The target is a DUF493 domain-containing protein from a Calditrichota bacterium.

Target sequence: MNKKIEDAKIEYPCTWDYKVIGSNYKNVENAIKSILSEKKYTSKKSNMSSKGTYVSVSVSLVVENEDIRNKIFNDLKQHENIKMVL

Starting nanobody, numbered sequentially along the chain: QVQLVESVGGLVQPGDSLRLSCAASGPTSSIRVTAWFRQVPGKEREFVSHIFREGFTDYADSVEGRFTISRDSAKRTVYLQMNTLAPEDTAAYYCAASTRRGGRWRSEDFYDSWGQGTLVTVSS

Predicted structure:
């Protein structure tokens, strides 16, 4: 992620989208709930890849600043049930 | 740089189907997300659907189940199959692409390349 370019263009608070990918919807949704905890967010199942190997959940929430945005990204990326965050 | 050209839209009846295409040229390997937006005159552009380079897709609630986004990588073309069209689907449809990582895929300001738009009219 190119932090400098995105920071210069982003006004906070703003709605930010994550696409969270793993092997199992239940595990991915539980990980999202655990990491976002009491934050207000929306989530929606996305279509699986054409190979059917992975599942995807789209997550949207208002982030107050870049630090919170990056912490959420990193927490999602590091979770054992999450393979990729887009 | 990246250039996007939508197919011709049309005038259709309620319940009809229509398929739009978006042909990409230029440095298309840098595209991470291709999306469709639509705009009713006097309103802001609204997100319709997107497809990631990895093949993941999503849809606005208003079109899910009726519209399908797909890609033919050999032709560098993204399609929007619109089924069960209704008068509320009348709009100018725009293809958009982004080379950016992460972000605001439902927001028009995330996309750095846009087609000219194509009008779809569903008679009332």
């Amino acid at each position: 992620m190119n932090k400098k370019i995105e920071d210069a263009k982003i006004e906070y608070p703003c709605t930010w989208d994550y696409k969270v990918i793993g092997s199992n919807y239940k595990n991915v949704e539980n990980a999202i709930k655990s990491i976002l905890s009491e934050k207000k967010y929306t989530s929606k199942k996305s279509n699986m890849s054409s190979k059917g190997t992975y599942v995807s959940v789209s997550v949207s929430l208002v982030v107050e600043n870049e630090d919170i945005r990056n912490k959420i990204f990193n927490d999602l990326k590091q979770h054992e049930n999450i393979k990729m965050v887009l | 740089q990246v250039q996007l050209v939508e197919s011709v839209g049309g005038l259709v009846q309620p319940g009809d189907s229509l398929r739009l295409s978006c042909a990409a040229s230029g440095p298309t390997s840098s595209i991470r997300v291709t999306a469709w937006f639509r705009q009713v005159p006097g309103k802001e552009r609204e997100f319709v659907s997107h497809i990631f380079r990895e093949g993941f897709t999503d849809y606005a609630d208003s079109v899910e189940g009726r519209f399908t986004i797909s890609r033919d990588s050999a032709k560098r073309t993204v399609y929007l199959q619109m089924n069960t069209l209704a008068p509320e689907d009348t709009a100018a449809y725009y293809c958009a692409a982004s080379t950016r990582r992460g972000g605001r895929w439902r927001s028009e300001d995330f996309y750095d390349s846009w087609g000219q738009g194509t009008l779809v009219t569903v008679s009332s």

The structures and effects described here are model-based predictions, and none has been tested at the bench.

## Candidate 1: Gly103Thr

Binder Gly103, in CDR3, made a backbone-to-backbone hydrogen bond with target Asp17. Gly103Thr was expected to weaken the complex, so the starting design remained the current lead. The mutant had no reliable docked structure. Glycine may allow a close approach or a backbone shape that threonine resists.

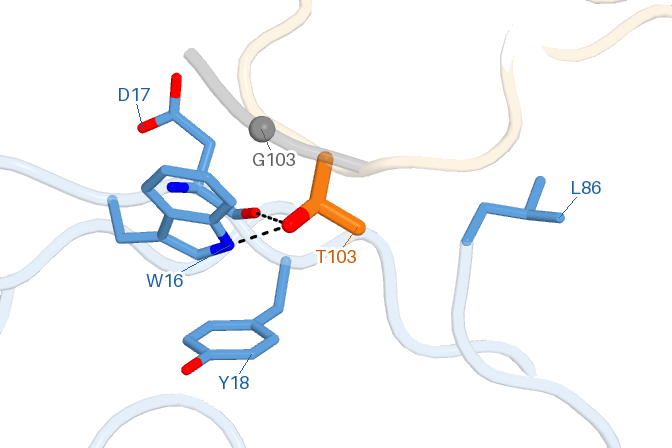
Gly103Thr near target Trp16, Asp17, Tyr18 and Leu86, with the old side chain gray, the new one orange and target residues blue. The close-ups each come from a single predicted structure, whose polar contacts are dashed; the text follows the consensus of the predictions, so the two can differ.

## Candidate 2: Glu54Phe/Phe56Trp/Asp58Glu

In CDR2, Glu54 rested against target Leu86, while Phe56 covered target Lys19, Ile21, Ser49, Tyr54 and Ser56. Asp58 formed a salt bridge with target Lys44 and a hydrogen bond with Ser58. Predicted binding fell with these mutations, and they were dropped. No convincing complex emerged. Enlarging all three side chains may have crowded the interface.

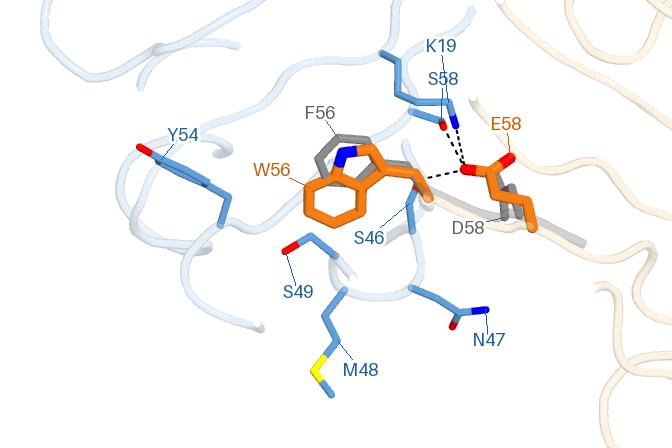
Phe56Trp and Asp58Glu near target Lys19, Ser49, Tyr54 and Ser58.

## Candidate 3: His50Lys/Asp58Glu/Tyr59Asp

CDR2's His50 hydrogen-bonded to target Lys19, Asp58 to target Ser58, and the Tyr59 backbone to target Lys44, which also paired with Asp58. Relative to the current lead, this variant was predicted to bind worse and was set aside. Its placement was uncertain. A lysine facing target Lys19 could be repelled, although the other mutations may have contributed.

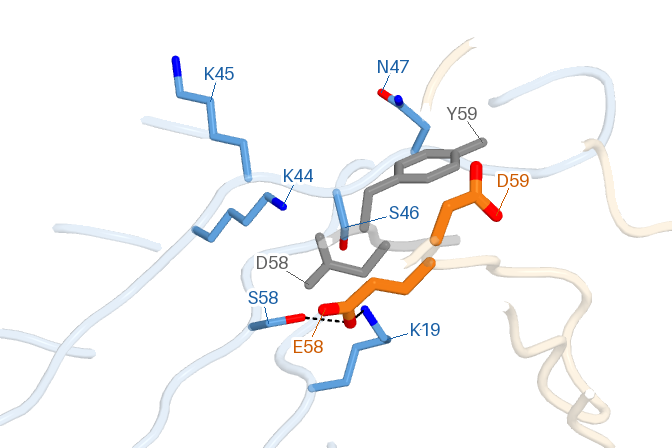
Asp58Glu and Tyr59Asp near target Lys19, Lys44, Asn47 and Ser58.

## Candidate 4: Trp105Phe

Trp105, in CDR3, lay across target Asp17, Tyr18, Lys19 and Leu86. With Trp105Phe, recognition of the target was predicted to improve, and this became the current lead.

Phe105 kept its packing against target Asp17, Tyr18 and Leu86 and added a backbone hydrogen bond to Asp17. In CDR2, Gly55 gained backbone hydrogen bonding with target Ser49, which Thr57 now also touched. Thr57 gave up a hydrogen bond to target Asn47, and Arg104 left target Trp16. The smaller ring perhaps let both loops settle closer to the target.

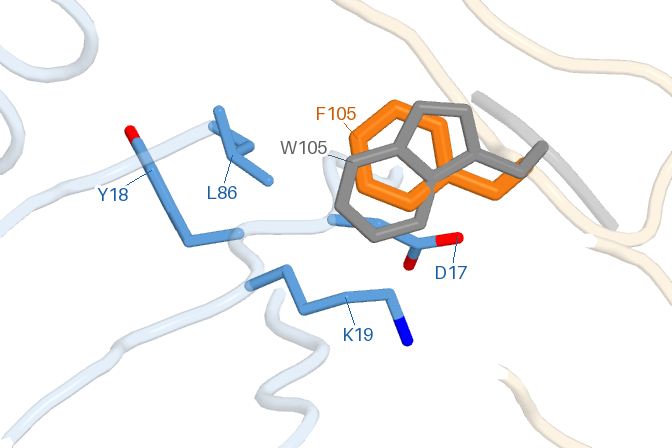
Trp105Phe beside target Asp17, Tyr18, Lys19 and Leu86.

## Candidate 5: Phe56Tyr/Gly102Tyr/Arg106Tyr

Phe56 now contacted target Ile21, Ser56 and Leu86. In CDR3, Gly102 only grazed target Trp16, and Arg106 sat near the like-charged target Lys44. The prediction for these mutations was a large gain in binding, and all three were carried forward.

Tyr56 extended its contacts to target Lys19 and Met48, and Tyr102 reached target Phe73 and Leu86. Tyr106 lay against target Asp17, bonded to it through the backbone, and hydrogen-bonded to target Ser58. Binder Arg104 also returned to target Trp16. Covering hydrophobic surface and relieving charge repulsion are both plausible explanations, but no single tyrosine could be credited.

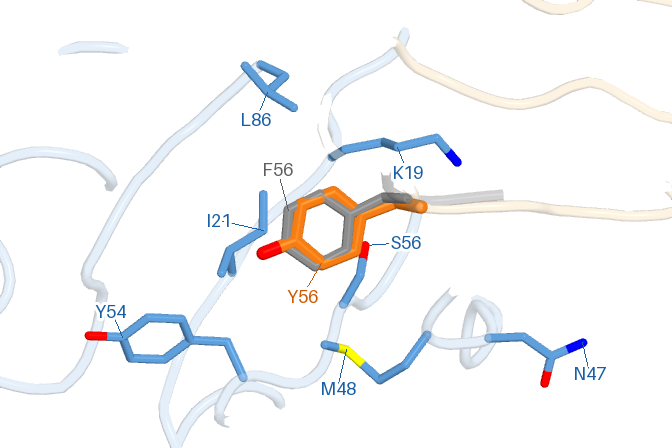
Phe56Tyr among target Lys19, Ile21, Met48, Ser56 and Leu86.

## Candidate 6: Arg104Phe/Phe105Arg/Tyr106Arg

Arg104 packed against target Thr15 and Trp16 and hydrogen-bonded to the Thr15 backbone. Phe105 covered target Asp17 through Lys19, and Tyr106 engaged target Asp17 and Ser58. Modelled binding by this variant resembled that of the current lead, which was kept.

Phe104 lay along target Thr15 through Asp17. Arg105 formed a salt bridge with target Asp17 and a hydrogen bond to the Leu86 backbone. However, Arg106 was again close to target Lys44, and His50 lost its hold on target Lys19. The gains and losses may have cancelled.

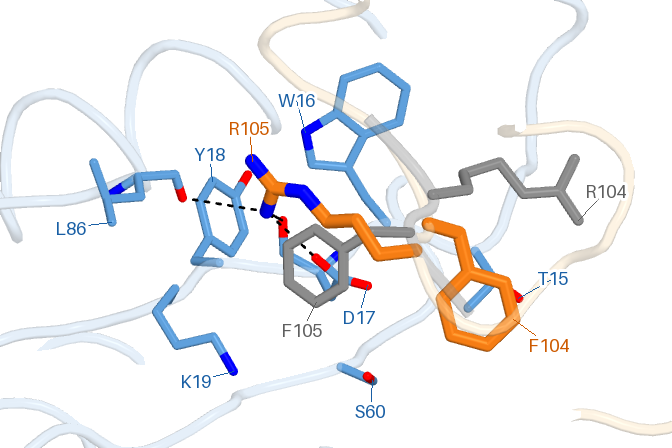
Phe105Arg and Arg104Phe near target Thr15, Trp16, Asp17 and Leu86.

## Candidate 7: Arg101Thr

Arg101, in CDR3, made only a glancing contact with target Leu86. Arg101Thr was expected to weaken the complex and was not adopted here. Thr101 did pack against Leu86, but binder Tyr102 lost that contact and His50 stopped packing against target Lys19. The new contact may have come at the expense of more useful ones.

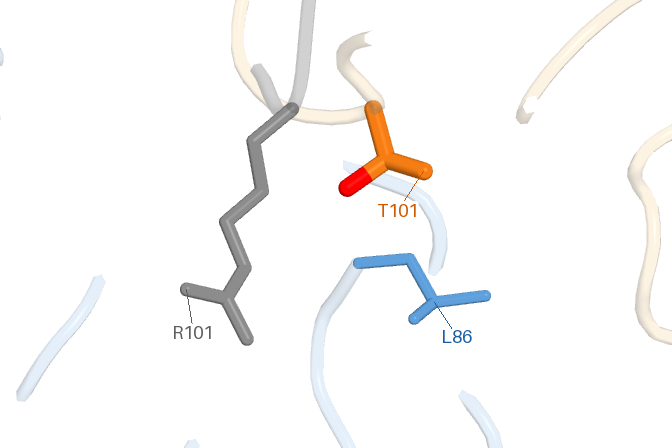
Arg101Thr beside target Leu86.

## Candidate 8: Tyr102Trp/Gly103Phe/Tyr106Arg

Tyr102 sat against target Phe73 and Leu86, Gly103 now just brushed target Trp16 and Asp17, and Tyr106 bonded to target Asp17 and Ser58. Predicted binding dropped sharply, so the current lead stood. The variant could not be docked with confidence. Since Arg106 had been tolerated in candidate 6, the adjacent bulky rings were the likelier problem, though neither was isolated.

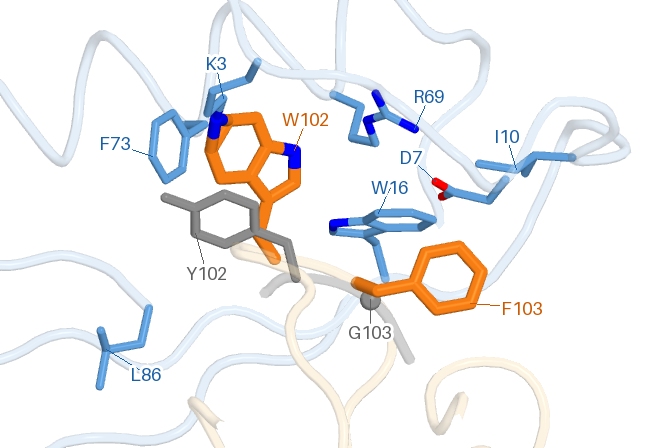
Tyr102Trp and Gly103Phe near target Ile10, Trp16, Phe73 and Leu86.

## Candidate 9: Arg100Trp/Tyr106Thr/Asp109Phe

In CDR3, Arg100 formed a salt bridge with target Asp7, Tyr106 engaged target Asp17 and Ser58, and Asp109 had no consistent partner. Compared with the current lead, this candidate was predicted to bind far worse and was discarded. Its binding mode was unresolved. Removing both the salt bridge and the tyrosine ring could account for that.

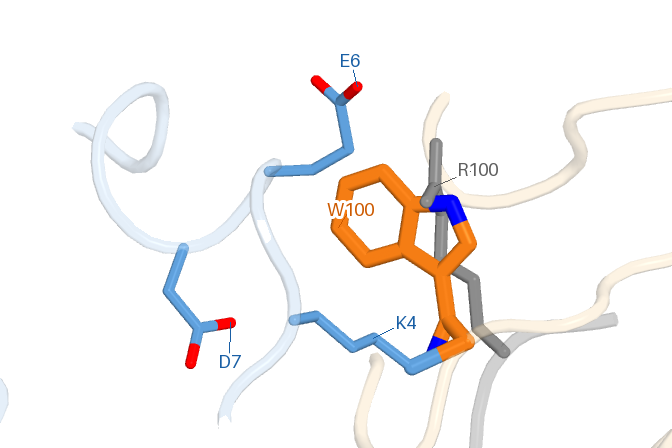
Arg100Trp near target Lys4, Glu6 and Asp7.

## Candidate 10: Phe105Tyr

Phe105 packed along target Asp17, Tyr18 and Lys19, with a backbone hydrogen bond to Asp17. With Phe105Tyr, recognition was predicted to stay about the same, and phenylalanine was retained. Tyr105 held on to target Asp17, traded Tyr18 and Lys19 for Leu86, and hydrogen-bonded to the Leu86 backbone. Meanwhile Tyr106 lost its backbone bond to target Asp17, suggesting a roughly even exchange.

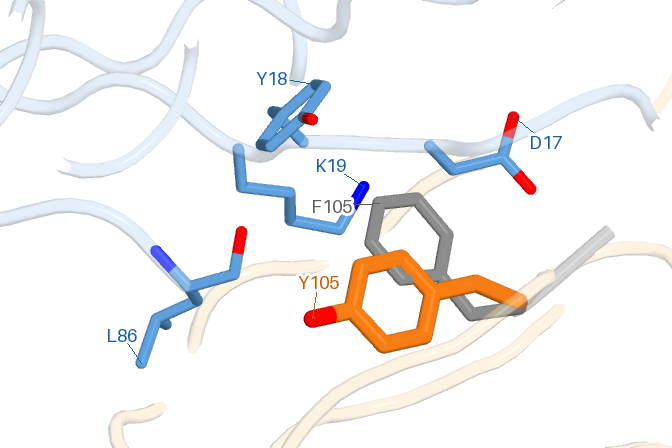
Phe105Tyr beside target Asp17, Tyr18, Lys19 and Leu86.

## Candidate 11: Phe52Tyr/Thr57Ile/Arg101Thr

In CDR2, Phe52 contacted target Lys19 and Leu86, and Thr57 paired backbone to backbone with target Asn47. Arg101 grazed target Leu86. The computed result was a large gain in binding, making this the current lead.

Tyr52 kept the same partners, and Thr101 scarcely reached target Leu86. Ile57 preserved the backbone bond while packing against target Asn47 and Ser49. Asp58 gained a hydrogen bond to target Ser46, although binder Tyr59 and Tyr106 lost theirs to target Lys44 and Ser58, respectively. Because Arg101Thr alone had been unfavorable, the benefit probably came from the CDR2 mutations or from the combination.

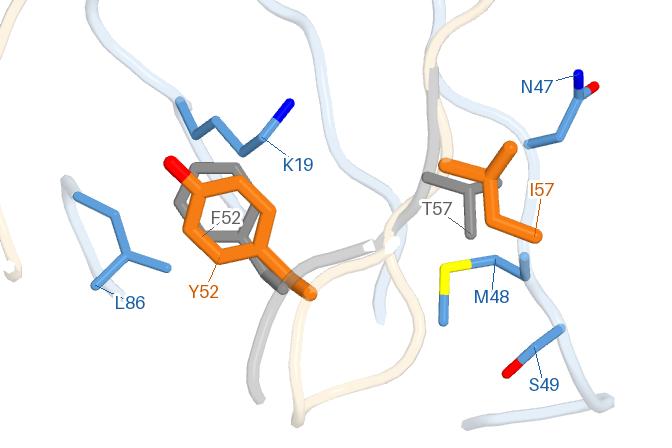
Thr57Ile and Phe52Tyr near target Lys19, Asn47, Ser49 and Leu86.

## Candidate 12: Ile57Val

Ile57 leaned on target Asn47 and Ser49 and shared a backbone hydrogen bond with Asn47. Predicted binding by Ile57Val trailed that of the current lead, so isoleucine stayed. Val57 made the same contacts, but neighboring Tyr56 lost its packing against target Lys19. Isoleucine's extra carbon may help seat CDR2, though the contacts only partly explain the difference.

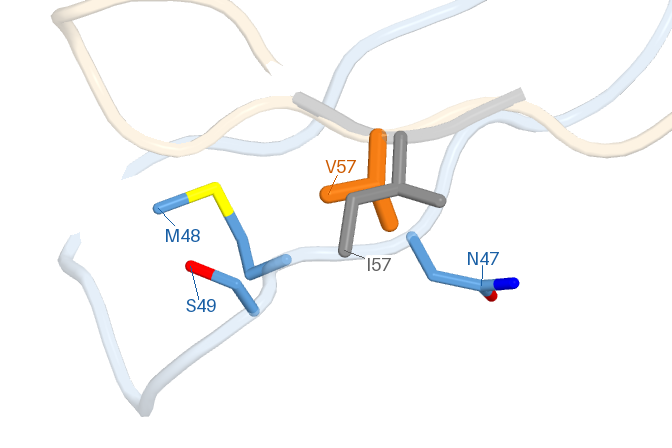
Ile57Val beside target Asn47, Met48 and Ser49.

## Candidate 13: His50Arg/Gly55Ala/Tyr106Ser

His50 hydrogen-bonded to target Lys19, Gly55 paired with the backbone of target Ser49, and Tyr106 packed against and bonded to target Asp17. These mutations were expected to weaken the complex greatly and were left behind. No dependable structure resulted. Positive charge near target Lys19, a stiffer CDR2 backbone and the missing ring were all possible causes.

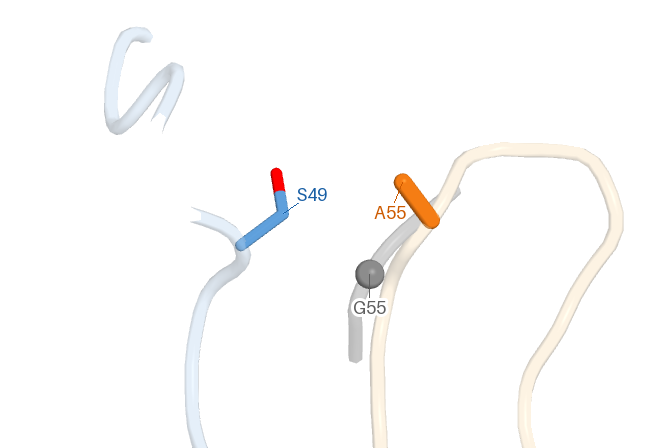
Gly55Ala beside target Ser49.

## Candidate 14: Glu54Leu/Tyr56Asn/Tyr59Trp

Glu54 lightly touched target Met48 and Leu86, as Tyr59 did target Lys44 and Asn47. Tyr56 spanned target Lys19, Ile21, Met48, Ser56 and Leu86. Predicted binding fell steeply, and the current lead was unchanged. The model found no clear docking arrangement. A small, polar asparagine probably could not cover the tyrosine's largely hydrophobic patch, but it was not tested alone.

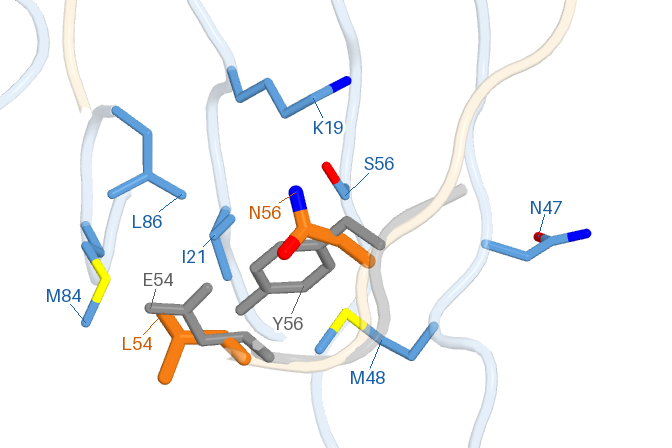
Tyr56Asn and Glu54Leu near target Lys19, Ile21, Met48 and Leu86.

## Candidate 15: Gly103Leu

Gly103 still only skimmed target Trp16 and Asp17. Relative to the current lead, Gly103Leu was predicted to bind far worse, so glycine stayed. Leu103 did pack against target Trp16, so the contacts did not explain the loss. As with threonine, the likely cost lay in loop shape or crowding.

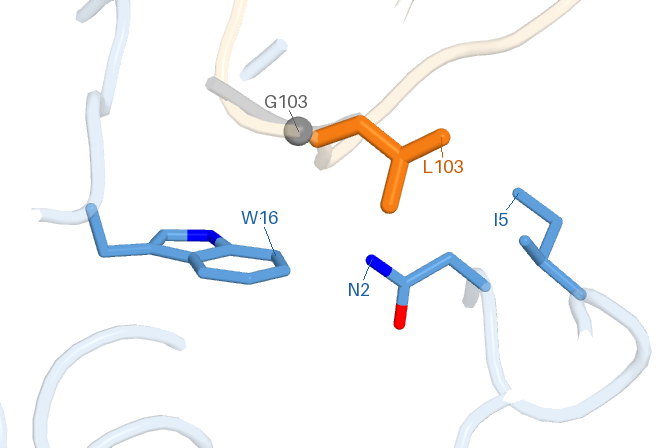
Gly103Leu near target Asn2, Ile5 and Trp16.

## Candidate 16: Tyr59Asp/Gly103Ser/Tyr106His

Tyr59 lay at the fringe of target Lys44 and Asn47, Gly103 grazed target Trp16 and Asp17, and Tyr106 packed against and bonded to Asp17. With these mutations, recognition was predicted to deteriorate badly, and none was kept. The complex was poorly defined. Even serine may be unsuitable at binder position 103, though the two lost tyrosines confounded that reading.

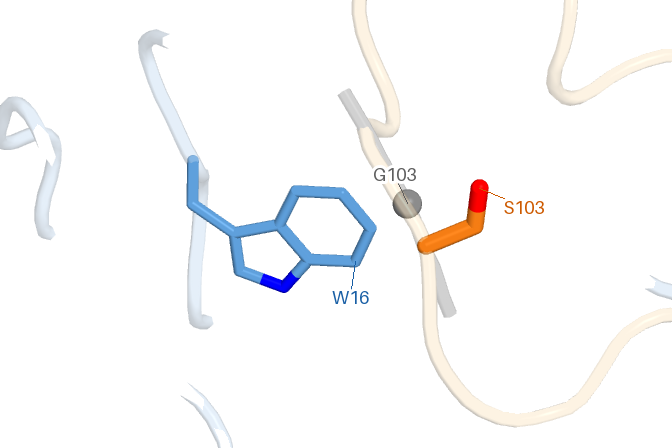
Gly103Ser beside target Trp16.

## Candidate 17: Phe105Ile

Phe105 covered target Asp17, Tyr18, Lys19 and Ser58 and kept its backbone bond to Asp17. The prediction for Phe105Ile was a large loss of binding, and phenylalanine remained. No trustworthy complex was obtained. Phenylalanine, tyrosine, tryptophan and arginine all end in flat groups, which may lie along this target strand better than branched isoleucine can.

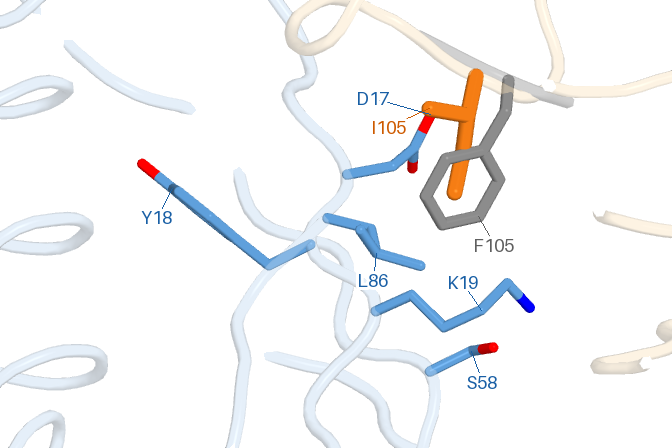
Phe105Ile near target Asp17, Tyr18, Lys19, Ser58 and Leu86.

## The final design

Candidate 11 was the best overall, with a confidently modelled interface and far better predicted binding than the start. It carried Phe52Tyr/Phe56Tyr/Thr57Ile/Arg101Thr/Gly102Tyr/Trp105Phe/Arg106Tyr.

Final sequence: QVQLVESVGGLVQPGDSLRLSCAASGPTSSIRVTAWFRQVPGKEREFVSHIYREGYIDYADSVEGRFTISRDSAKRTVYLQMNTLAPEDTAAYYCAASTRTYGRFYSEDFYDSWGQGTLVTVSS

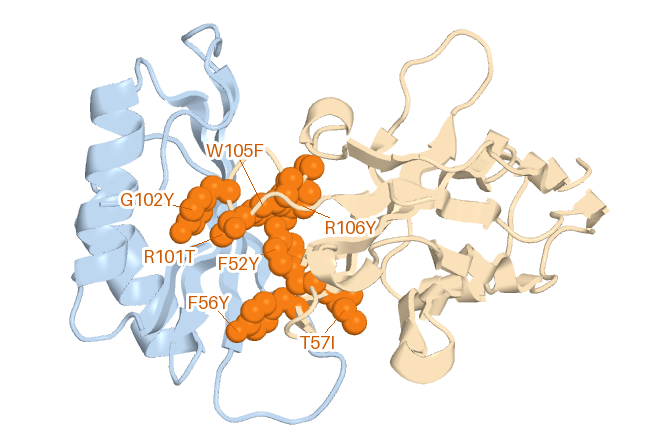
The final complex, with the target pale blue, the binder pale orange and side chains that differ from the start shown as orange spheres.

The predictions favored aromatic cover of the target's strands and nearby Phe73. Binder Tyr52, Tyr56 and Tyr102 surrounded target Leu86, with Tyr56 also covering Ile21 and Met48 and Tyr102 reaching Phe73. Phe105 and Tyr106 lay against target Asp17 and hydrogen-bonded to it through their backbones, while Arg104 held target Thr15 and Trp16. Binder position 105 did best with phenylalanine or tyrosine.

Along target Asn47 to Ser49, the predictions favored backbone pairing by binder Gly55 and Ile57, with isoleucine preferred to valine. The target's lysines were met by neutral polar or acidic partners: binder His50 and Asp58 at Lys19, and framework Asp61 and Glu64 at Lys44.

The clearest things to avoid were replacing binder Gly103 and putting isoleucine at 105. Positive charge at binder position 50, asparagine at 56 and smaller side chains at 106 also looked unfavorable, but each was seen only alongside other mutations.